The target is a PqqD family protein from Bacteroidota. Its binding site runs along the exposed edge of a small β-sheet, with aromatic side chains on the sheet's face to one side and a hydrophobic groove lined by helices to the other.

Target sequence: MEPSLIKDIALSDSGFIFNPVTGESFTVNPIGVGILNQLRLGKARQEILDQLVVEFQVDLEQAERDLMDFLNLLKHFRLVSSNE

The starting design is a 93-residue minibinder: MSKKKKAKIYIQRGRSKLSREVAKLFLSLNDEQKKGVLNVLEKVAEIYEAGKEAELNESKLIEIIKEEFGDDVSDEIFDEIKDLVLEFLKSLQ

Modelled complex:
Amino acid sequence: MEPSLIKDIALSDSGFIFNPVTGESFTVNPIGVGILNQLRLGKARQEILDQLVVEFQVDLEQAERDLMDFLNLLKHFRLVSSNE
Amino acid sequence: MSKKKKAKIYIQRGRSKLSREVAKLFLSLNDEQKKGVLNVLEKVAEIYEAGKEAELNESKLIEIIKEEFGDDVSDEIFDEIKDLVLEFLKSLQ
Repeated sequence: MEPSLIKDIALSDSGFIFNPVTGESFTVNPIGVGILNQLRLGKARQEILDQLVVEFQVDLEQAERDLMDFLNLLKHFRLVSSNE
Repeated sequence: MSKKKKAKIYIQRGRSKLSREVAKLFLSLNDEQKKGVLNVLEKVAEIYEAGKEAELNESKLIEIIKEEFGDDVSDEIFDEIKDLVLEFLKSLQ
């Protein structure tokens, strides 16, 4: 049940995303770039969540909701696929 | 009054959508060529987002494409990639 970033996208360090198959572009903030890079490396959702909590010293429950919302948006934008 | 920090995470759809000709070209490329095109687009976007879009004239785009592809693509494919990159750059503006 691990989401993975689709392979055929451009992702800049400054937070620009482009999908040449769909012709659609997106912008993402620096925290989002970090999450996308972790997804590209195959990290699990819990790993990503733990890193968010440690790095940004944020409330765990809010970070989990924000991460889930972000992953759902990525799915709706067809930037990730998930098995199961 | 104290506040807990929030992990502000967002993604926002861009305003532009590139033509189906861009998608057709990209899909016609082999995997190595697709990776090369994506690398070029990432570099162009980085320059643009650094506020250096004035440097992104056609000569600079040709330089970037040559740096990525060298002599490994035909002149025809090179020109098609250049047109794709120009249309992409136009879509950022």

A short binder strand pairs with the sheet edge around target Thr27. Binder Ile9 and Ile11 occupy the groove near target Phe70, while the binder's helices cover target Phe16, Phe18 and Pro20. All structures and binding outcomes here are computed predictions, not laboratory measurements. Each mutant is built on, and compared with, the best design so far.

## Two rings and a lysine

What happens on changing binder lysine 8 to arginine, phenylalanine 26 to tryptophan and phenylalanine 88 to tyrosine? The combination is expected to hurt. Binder Phe26 originally rests on target Asp8, Pro20 and Val21, and Phe88 on target Phe16 and Phe18. Larger rings may fit poorly, but the mutant cannot be placed reliably.

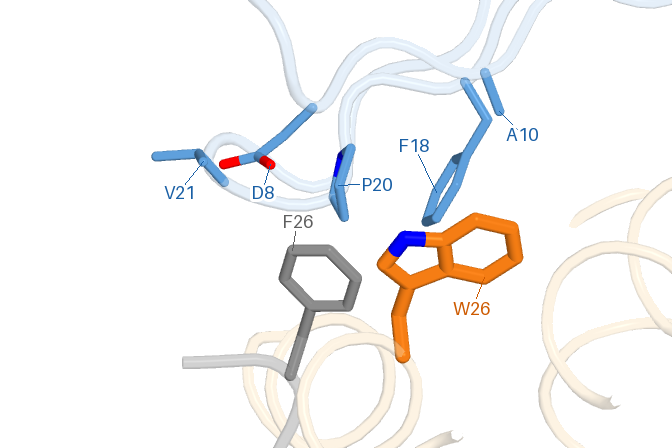
Binder phenylalanine 26 (gray) to tryptophan (orange), with target Asp8, Phe18, Pro20 and Val21 in blue. The close-ups each come from a single predicted structure, whose polar contacts are dashed; the description keeps to bonds found in a majority of the models.

## Moving the aromatics

How about arginine 13 to tyrosine, phenylalanine 26 to isoleucine and phenylalanine 88 to methionine? These should hurt badly. The binder gives up a salt bridge to target Glu24 and two contacting rings. No dependable complex emerges to show which loss matters.

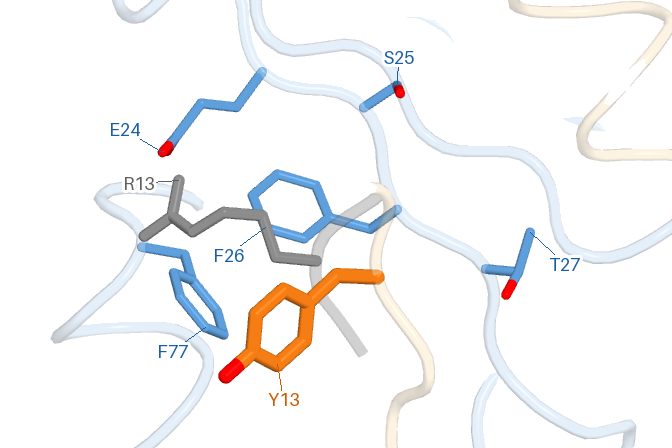
Arginine 13 to tyrosine, near target Glu24, Phe26 and Phe77.

## Either side of the strand

What if lysine 4 goes to methionine, alanine 7 to serine and glycine 14 to valine? This is expected to help, and all three are carried forward. Binder Val14 keeps glycine's backbone hydrogen bond to target Ser25 and adds packing against target Ser25 and Phe26. The binder also shifts, moving its own Phe26 from target Asp8 and Val21 onto Ala10 and Phe18. Positions 4 and 7 make little contact, so valine is the likeliest contributor.

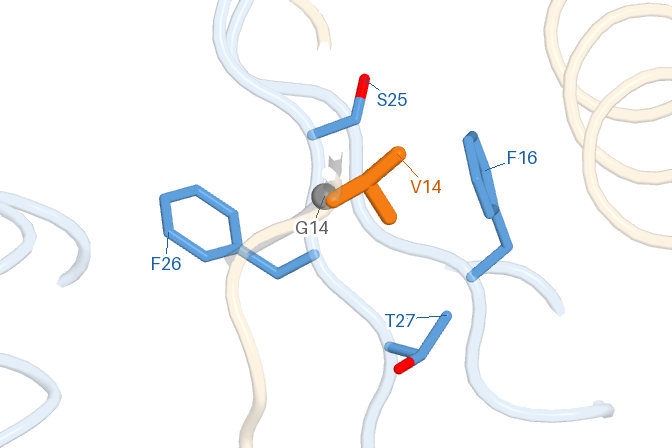
Glycine 14 to valine, beside target Ser25, Phe26 and Thr27.

## Smaller hydrophobic side chains

Can the binder take lysine 3 to glutamine, isoleucine 11 to valine and phenylalanine 26 to leucine? Predicted binding suffers greatly. Ile11 normally nestles among target Phe26, Phe70, Leu73 and Phe77. Trimming both it and binder Phe26 may underfill two patches, though the mutant's placement is uncertain.

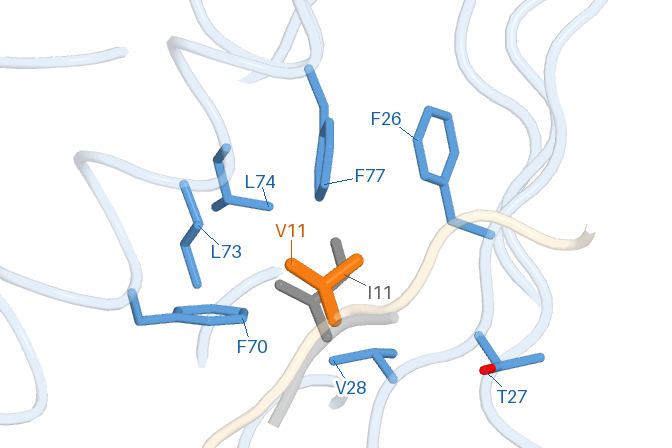
Isoleucine 11 to valine, among target Phe26, Phe70, Leu73 and Phe77.

## An isomer in the groove

What of isoleucine 11 to leucine, with isoleucine 62 to valine and glutamate 80 to lysine? They are expected to hurt. Leu11 stays in the groove, trading target Leu73 for Val28 and Leu79, while binder Leu41 leaves target Phe18. Leucine may suit a strand less well, but the two helix mutations, although off the interface, could also matter.

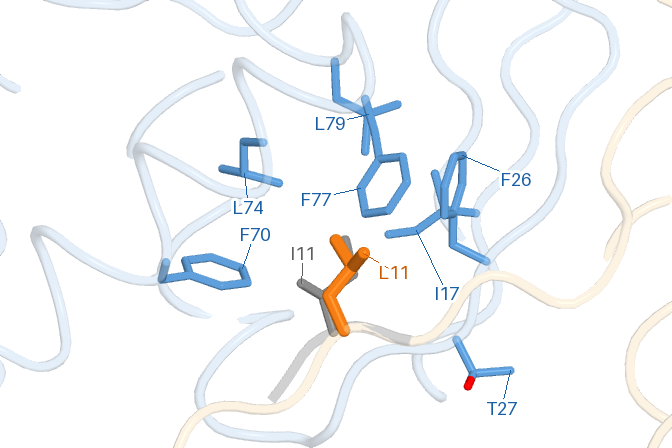
Isoleucine 11 to leucine, with target Phe26, Phe70, Phe77 and Leu79.

## A hydroxyl and a methyl

How do tyrosine 10 to phenylalanine and alanine 23 to methionine fare? The pair is predicted to hurt severely, leaving no trustworthy bound structure. Tyr10 hydrogen-bonds to target Asn29 through its backbone, as phenylalanine also could. Suspicion therefore leans toward the long methionine, placed where alanine meets target Pro20.

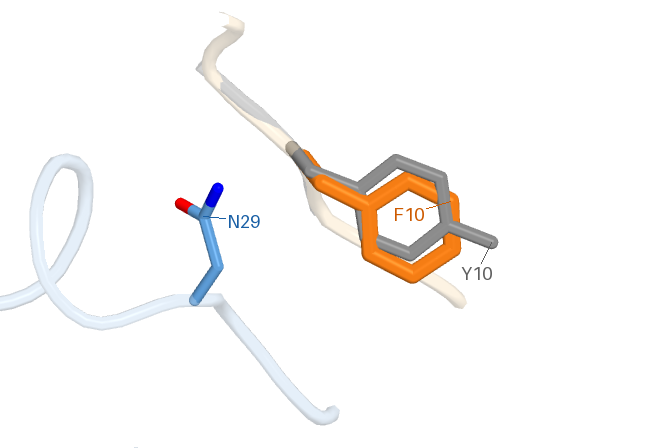
Tyrosine 10 to phenylalanine, next to target Asn29.

## Relocating an arginine

What follows from lysine 3 to arginine, arginine 13 to glutamine and alanine 23 to valine? Expected binding falls sharply. Gln13 still lies against target Phe26 and Phe77, but the salt bridge to target Glu24 becomes a hydrogen bond. Val23 keeps target Pro20, while binder Leu27 loses target Asp8, perhaps because the added bulk nudges the first helix.

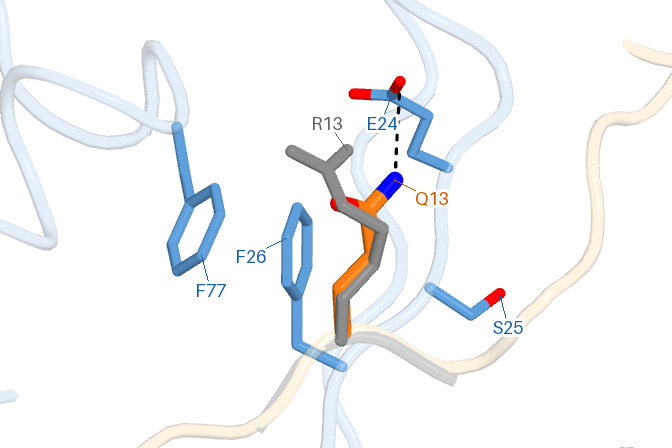
Arginine 13 to glutamine, near target Glu24, Phe26 and Phe77.

## Charges on the helices

And lysine 24 to leucine with phenylalanine 88 to arginine? This mutant is expected to hurt a great deal. Lys24 only grazes target Pro20, whereas Phe88 contacts target Phe16. A charge may be unwelcome in that oily spot, but there is no reliable structure to confirm it.

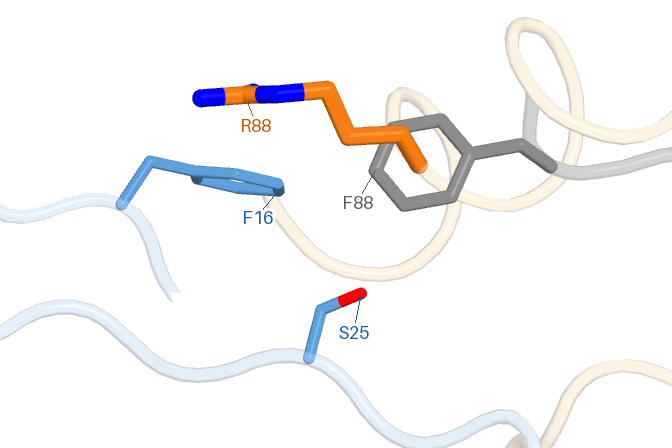
Phenylalanine 88 to arginine, overlaid on the earlier pose near target Phe16 and Ser25.

## An alanine and two arginines

Does it matter if valine 14 goes to alanine and lysines 17 and 24 to arginine? Yes, the predicted harm is large. Alanine lacks the branches that meet target Ser25 and Phe26, and Lys17 had leaned on target Glu24. Either change could contribute, as the new arrangement is unresolved.

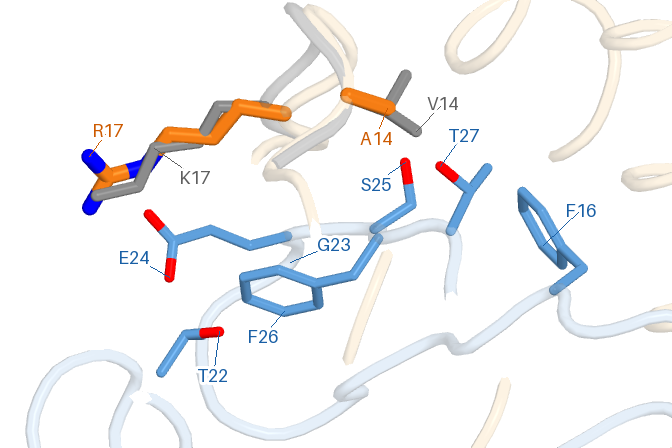
Valine 14 to alanine and lysine 17 to arginine, along target Glu24, Ser25 and Phe26.

## The second and fourth helices

What comes of alanine 45 to histidine and leucine 84 to methionine? They are expected to help, and both join the best design so far. His45 contacts target Phe16 as alanine did, and Met84 has no lasting target contact. A ring may cover Phe16 better than a methyl group, though the contacts alone do not settle the cause.

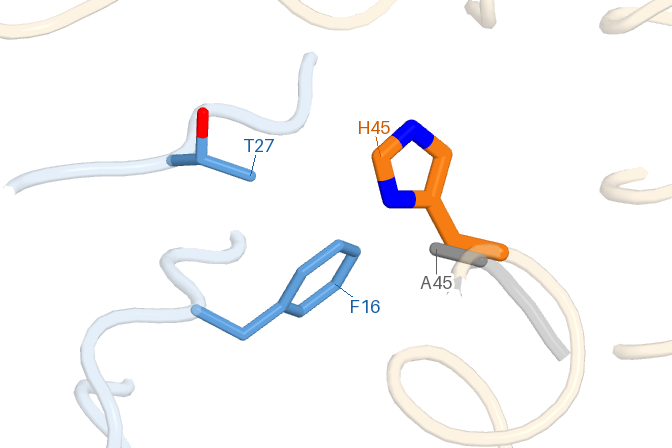
Alanine 45 to histidine, with target Phe16 and Thr27.

## A ring at position 9

Would isoleucine 9 to tyrosine and glycine 70 to lysine make a difference? Hardly any is predicted. Tyr9 retains target Ile31, Ile35, Asp66 and Phe70 and also reaches Leu52 and Leu67, while binder Lys70 stays off the interface. The wider reach brings no evident gain, and neither mutation is kept.

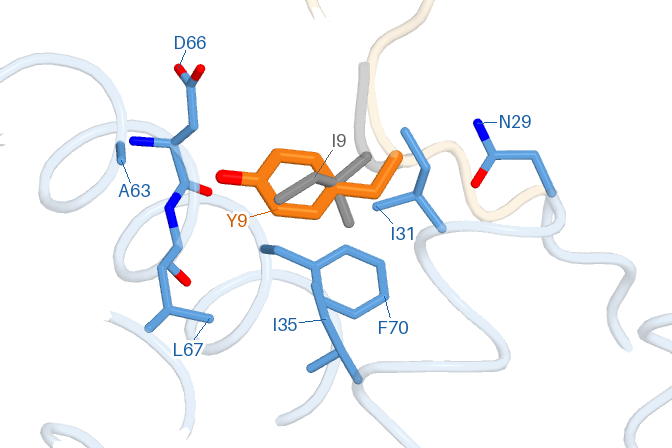
Isoleucine 9 to tyrosine, among target Ile31, Ile35, Leu67 and Phe70.

## Proline in the strand

What about isoleucine 9 to leucine, arginine 13 to proline and serine 16 to alanine? Modelled binding stays about level, so these are left behind. Leu9 loses target Asp66 but keeps its hydrophobic partners, and position 16 remains peripheral. Pro13 touches target Phe26 and Phe77 as arginine does, suggesting that charge is dispensable here.

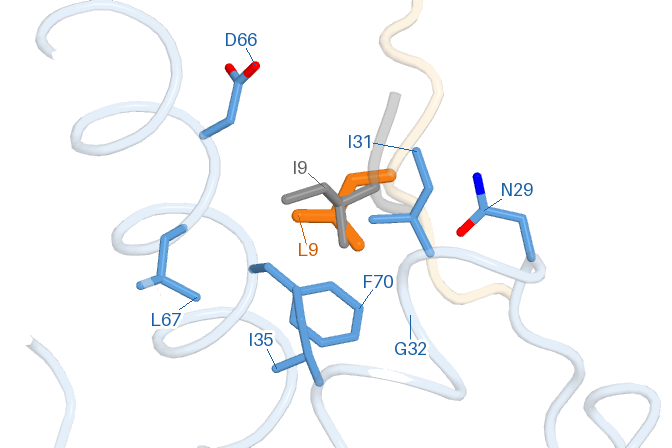
Isoleucine 9 to leucine, near target Ile31, Ile35 and Phe70.

## Exchanging polar and oily groups

How does the binder respond to valine 14 to glutamine, leucine 18 to threonine and glutamate 42 to tyrosine? The set is expected to hurt heavily. Position 14 loses target Phe26, position 18 its backbone bond to target Gly23, and position 42 its hydrogen bonds to target Ser12 and Ser14. The first helix also slips back to its starting contacts. Blame cannot be assigned to one mutation.

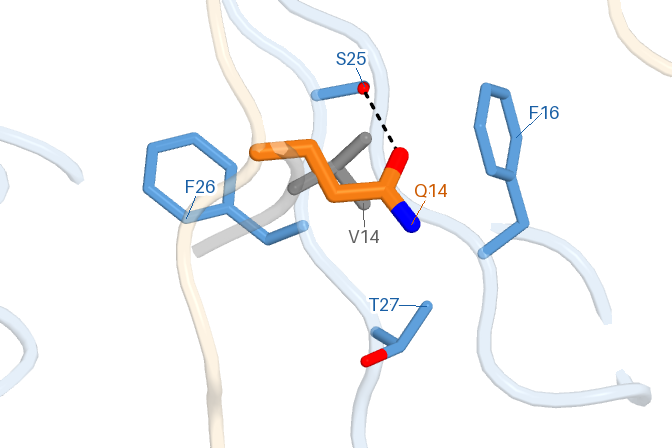
Valine 14 to glutamine, beside target Ser25 and Phe26.

## Around the first helix

What if lysine 17 goes to arginine, phenylalanine 26 to tryptophan and leucine 27 to glycine? That is predicted to hurt. Trp26 keeps the same partners, but Gly27 abandons target Asp8 and Pro20, and Arg17 leaves target Glu24. The loop also slides, with binder Ser19 and Arg20 taking over Leu18's contacts to target Phe18 and Gly23.

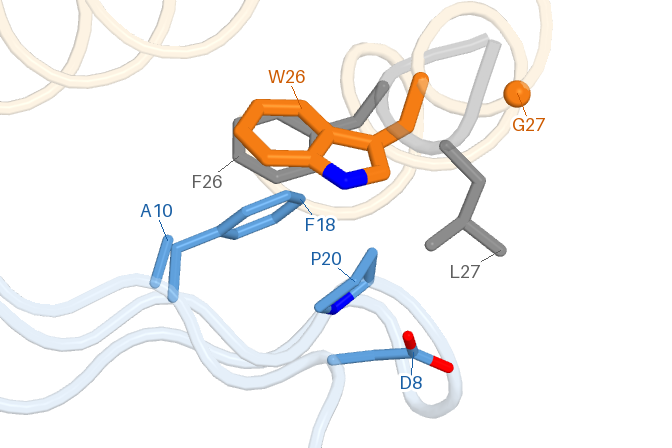
Phenylalanine 26 to tryptophan and leucine 27 to glycine, with target Asp8, Ala10, Phe18 and Pro20.

## Both ends of the chain

What is the effect of methionine 1 to serine, lysine 3 to asparagine and phenylalanine 88 to alanine? They are expected to help, and all are retained. Ala88 gives up target Phe16, and neither of the others makes steady contact. Elsewhere, binder Val14 gains target Thr27, while binder Arg20 approaches the like-charged target Arg78. Removing the ring might let the binder settle better, but the contacts offer no clear explanation.

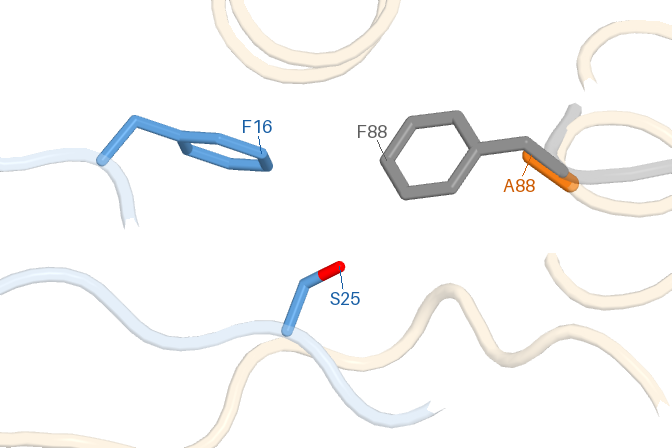
Phenylalanine 88 to alanine, near target Phe16 and Ser25.

## The loop after the strand

How do valine 14 to serine and leucine 18 to tyrosine work together? They should hurt considerably. Both backbone hydrogen bonds survive, and Tyr18 still meets target Phe18. Ser14, however, loses the packing against target Ser25, Phe26 and Thr27, again suggesting that valine's side chain matters.

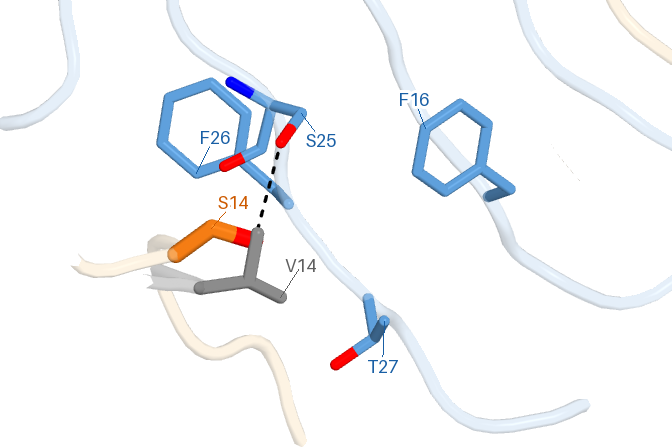
Valine 14 to serine, beside target Ser25, Phe26 and Thr27.

## A shorter acid

What about serine 16 to lysine, phenylalanine 26 to methionine and glutamate 42 to aspartate? A steep drop in binding is predicted. The mutant has no convincing placement, but aspartate may fall short of target Ser12 and Ser14, and methionine offers no ring to target Ala10, Phe18 and Pro20.

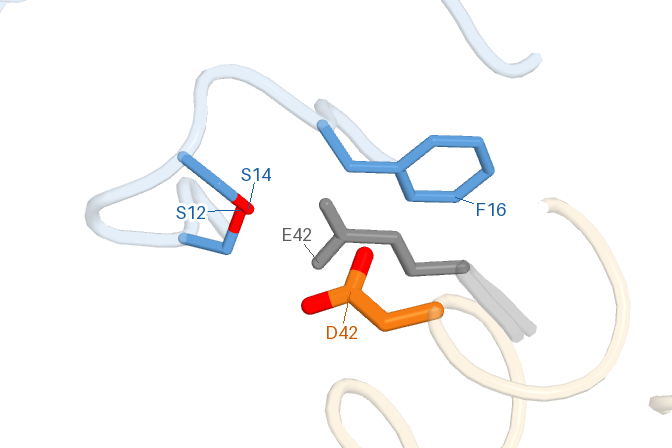
Glutamate 42 to aspartate, overlaid on the earlier pose near target Ser12, Ser14 and Phe16.

## Along the groove

What happens when isoleucine 9 to tyrosine, isoleucine 11 to leucine and arginine 13 to proline are combined? The expected effect is roughly neutral, and none is adopted. Leu11 adds target Leu74, while Pro13 forfeits the salt bridge to target Glu24. Tyr9 forms a backbone bond to target Asn29 as binder Tyr10 loses its own, so gains and losses may cancel.

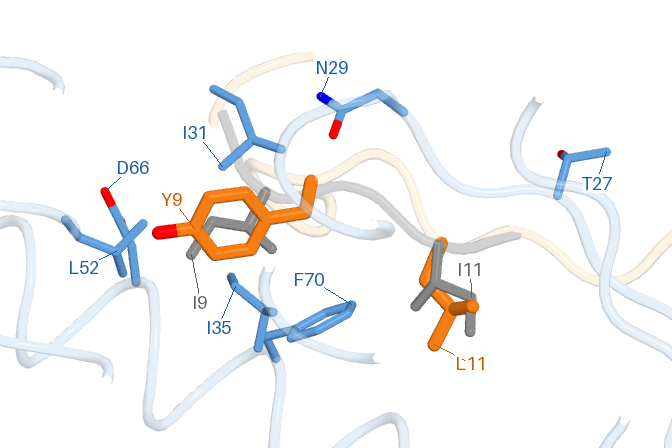
Isoleucine 11 to leucine and isoleucine 9 to tyrosine, with target Asn29, Ile31, Ile35 and Phe70.

## Two loop positions

And isoleucine 9 to tyrosine with just serine 16 to alanine? This pairing is expected to hurt greatly. Tyr9 again reaches target Leu52 and Leu67, and Ala16 remains marginal. Binder Tyr10 loses a hydrogen bond to target Asn29, and Val14 leaves target Thr27. These small changes scarcely explain the outcome, since both mutations appeared in neutral mutants.

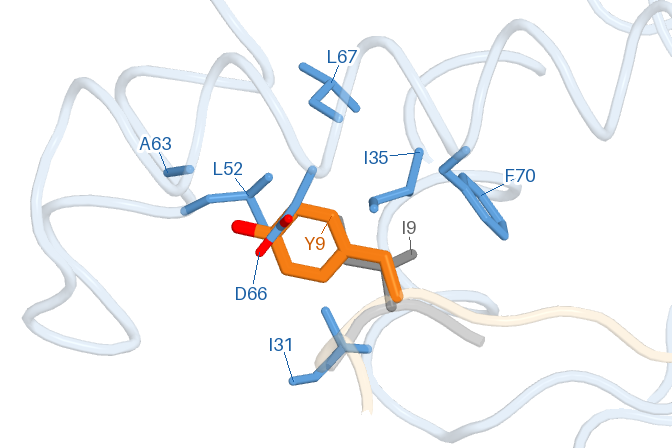
Isoleucine 9 to tyrosine, among target Ile31, Leu52, Leu67 and Phe70.

## What the target wants

The best design overall is: SSNMKKSKIYIQRVRSKLSREVAKLFLSLNDEQKKGVLNVLEKVHEIYEAGKEAELNESKLIEIIKEEFGDDVSDEIFDEIKDMVLEALKSLQ

It carries Ser1, Asn3, Met4, Ser7, Val14, His45, Met84 and Ala88. Its interface is confidently modelled, and its predicted binding is far better than the starting design's.

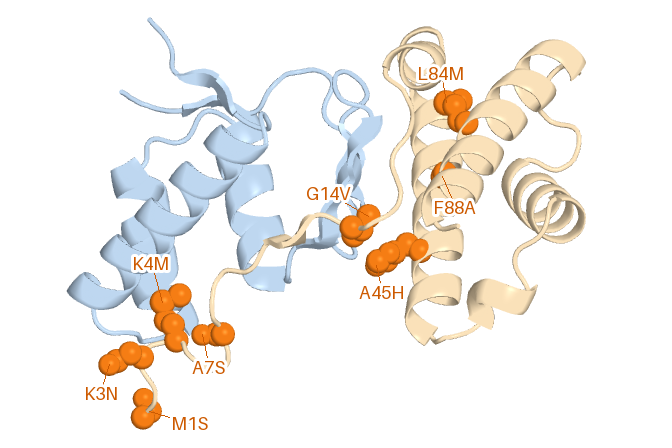
The final complex, with the target pale blue, the binder pale orange and the mutated side chains as orange spheres.

The predictions favor a binder whose backbone pairs with target Gly23, Ser25, Thr27 and Asn29, with hydrophobic side chains at binder positions 9 and 11 filling the groove. Isoleucine serves at both. Position 13 should cover target Phe26 and Phe77, with a salt bridge apparently optional. At 14, a compact, branched valine is preferred.

Across the sheet's face, they favor binder Leu18 against target Phe18, and a small Ala23, aromatic Phe26 and aliphatic Leu27 around target Pro20. Binder Leu38, Leu41 and His45 cover target Phe16, Glu42 reaches target Ser12 and Ser14, and position 88 can be small.

The changes to avoid are replacing binder Val14, Leu18, Phe26 or Glu42, enlarging Ala23, and putting arginine at 88. Each was tried only alongside other mutations, so these cautions are inferences from how the combinations fared.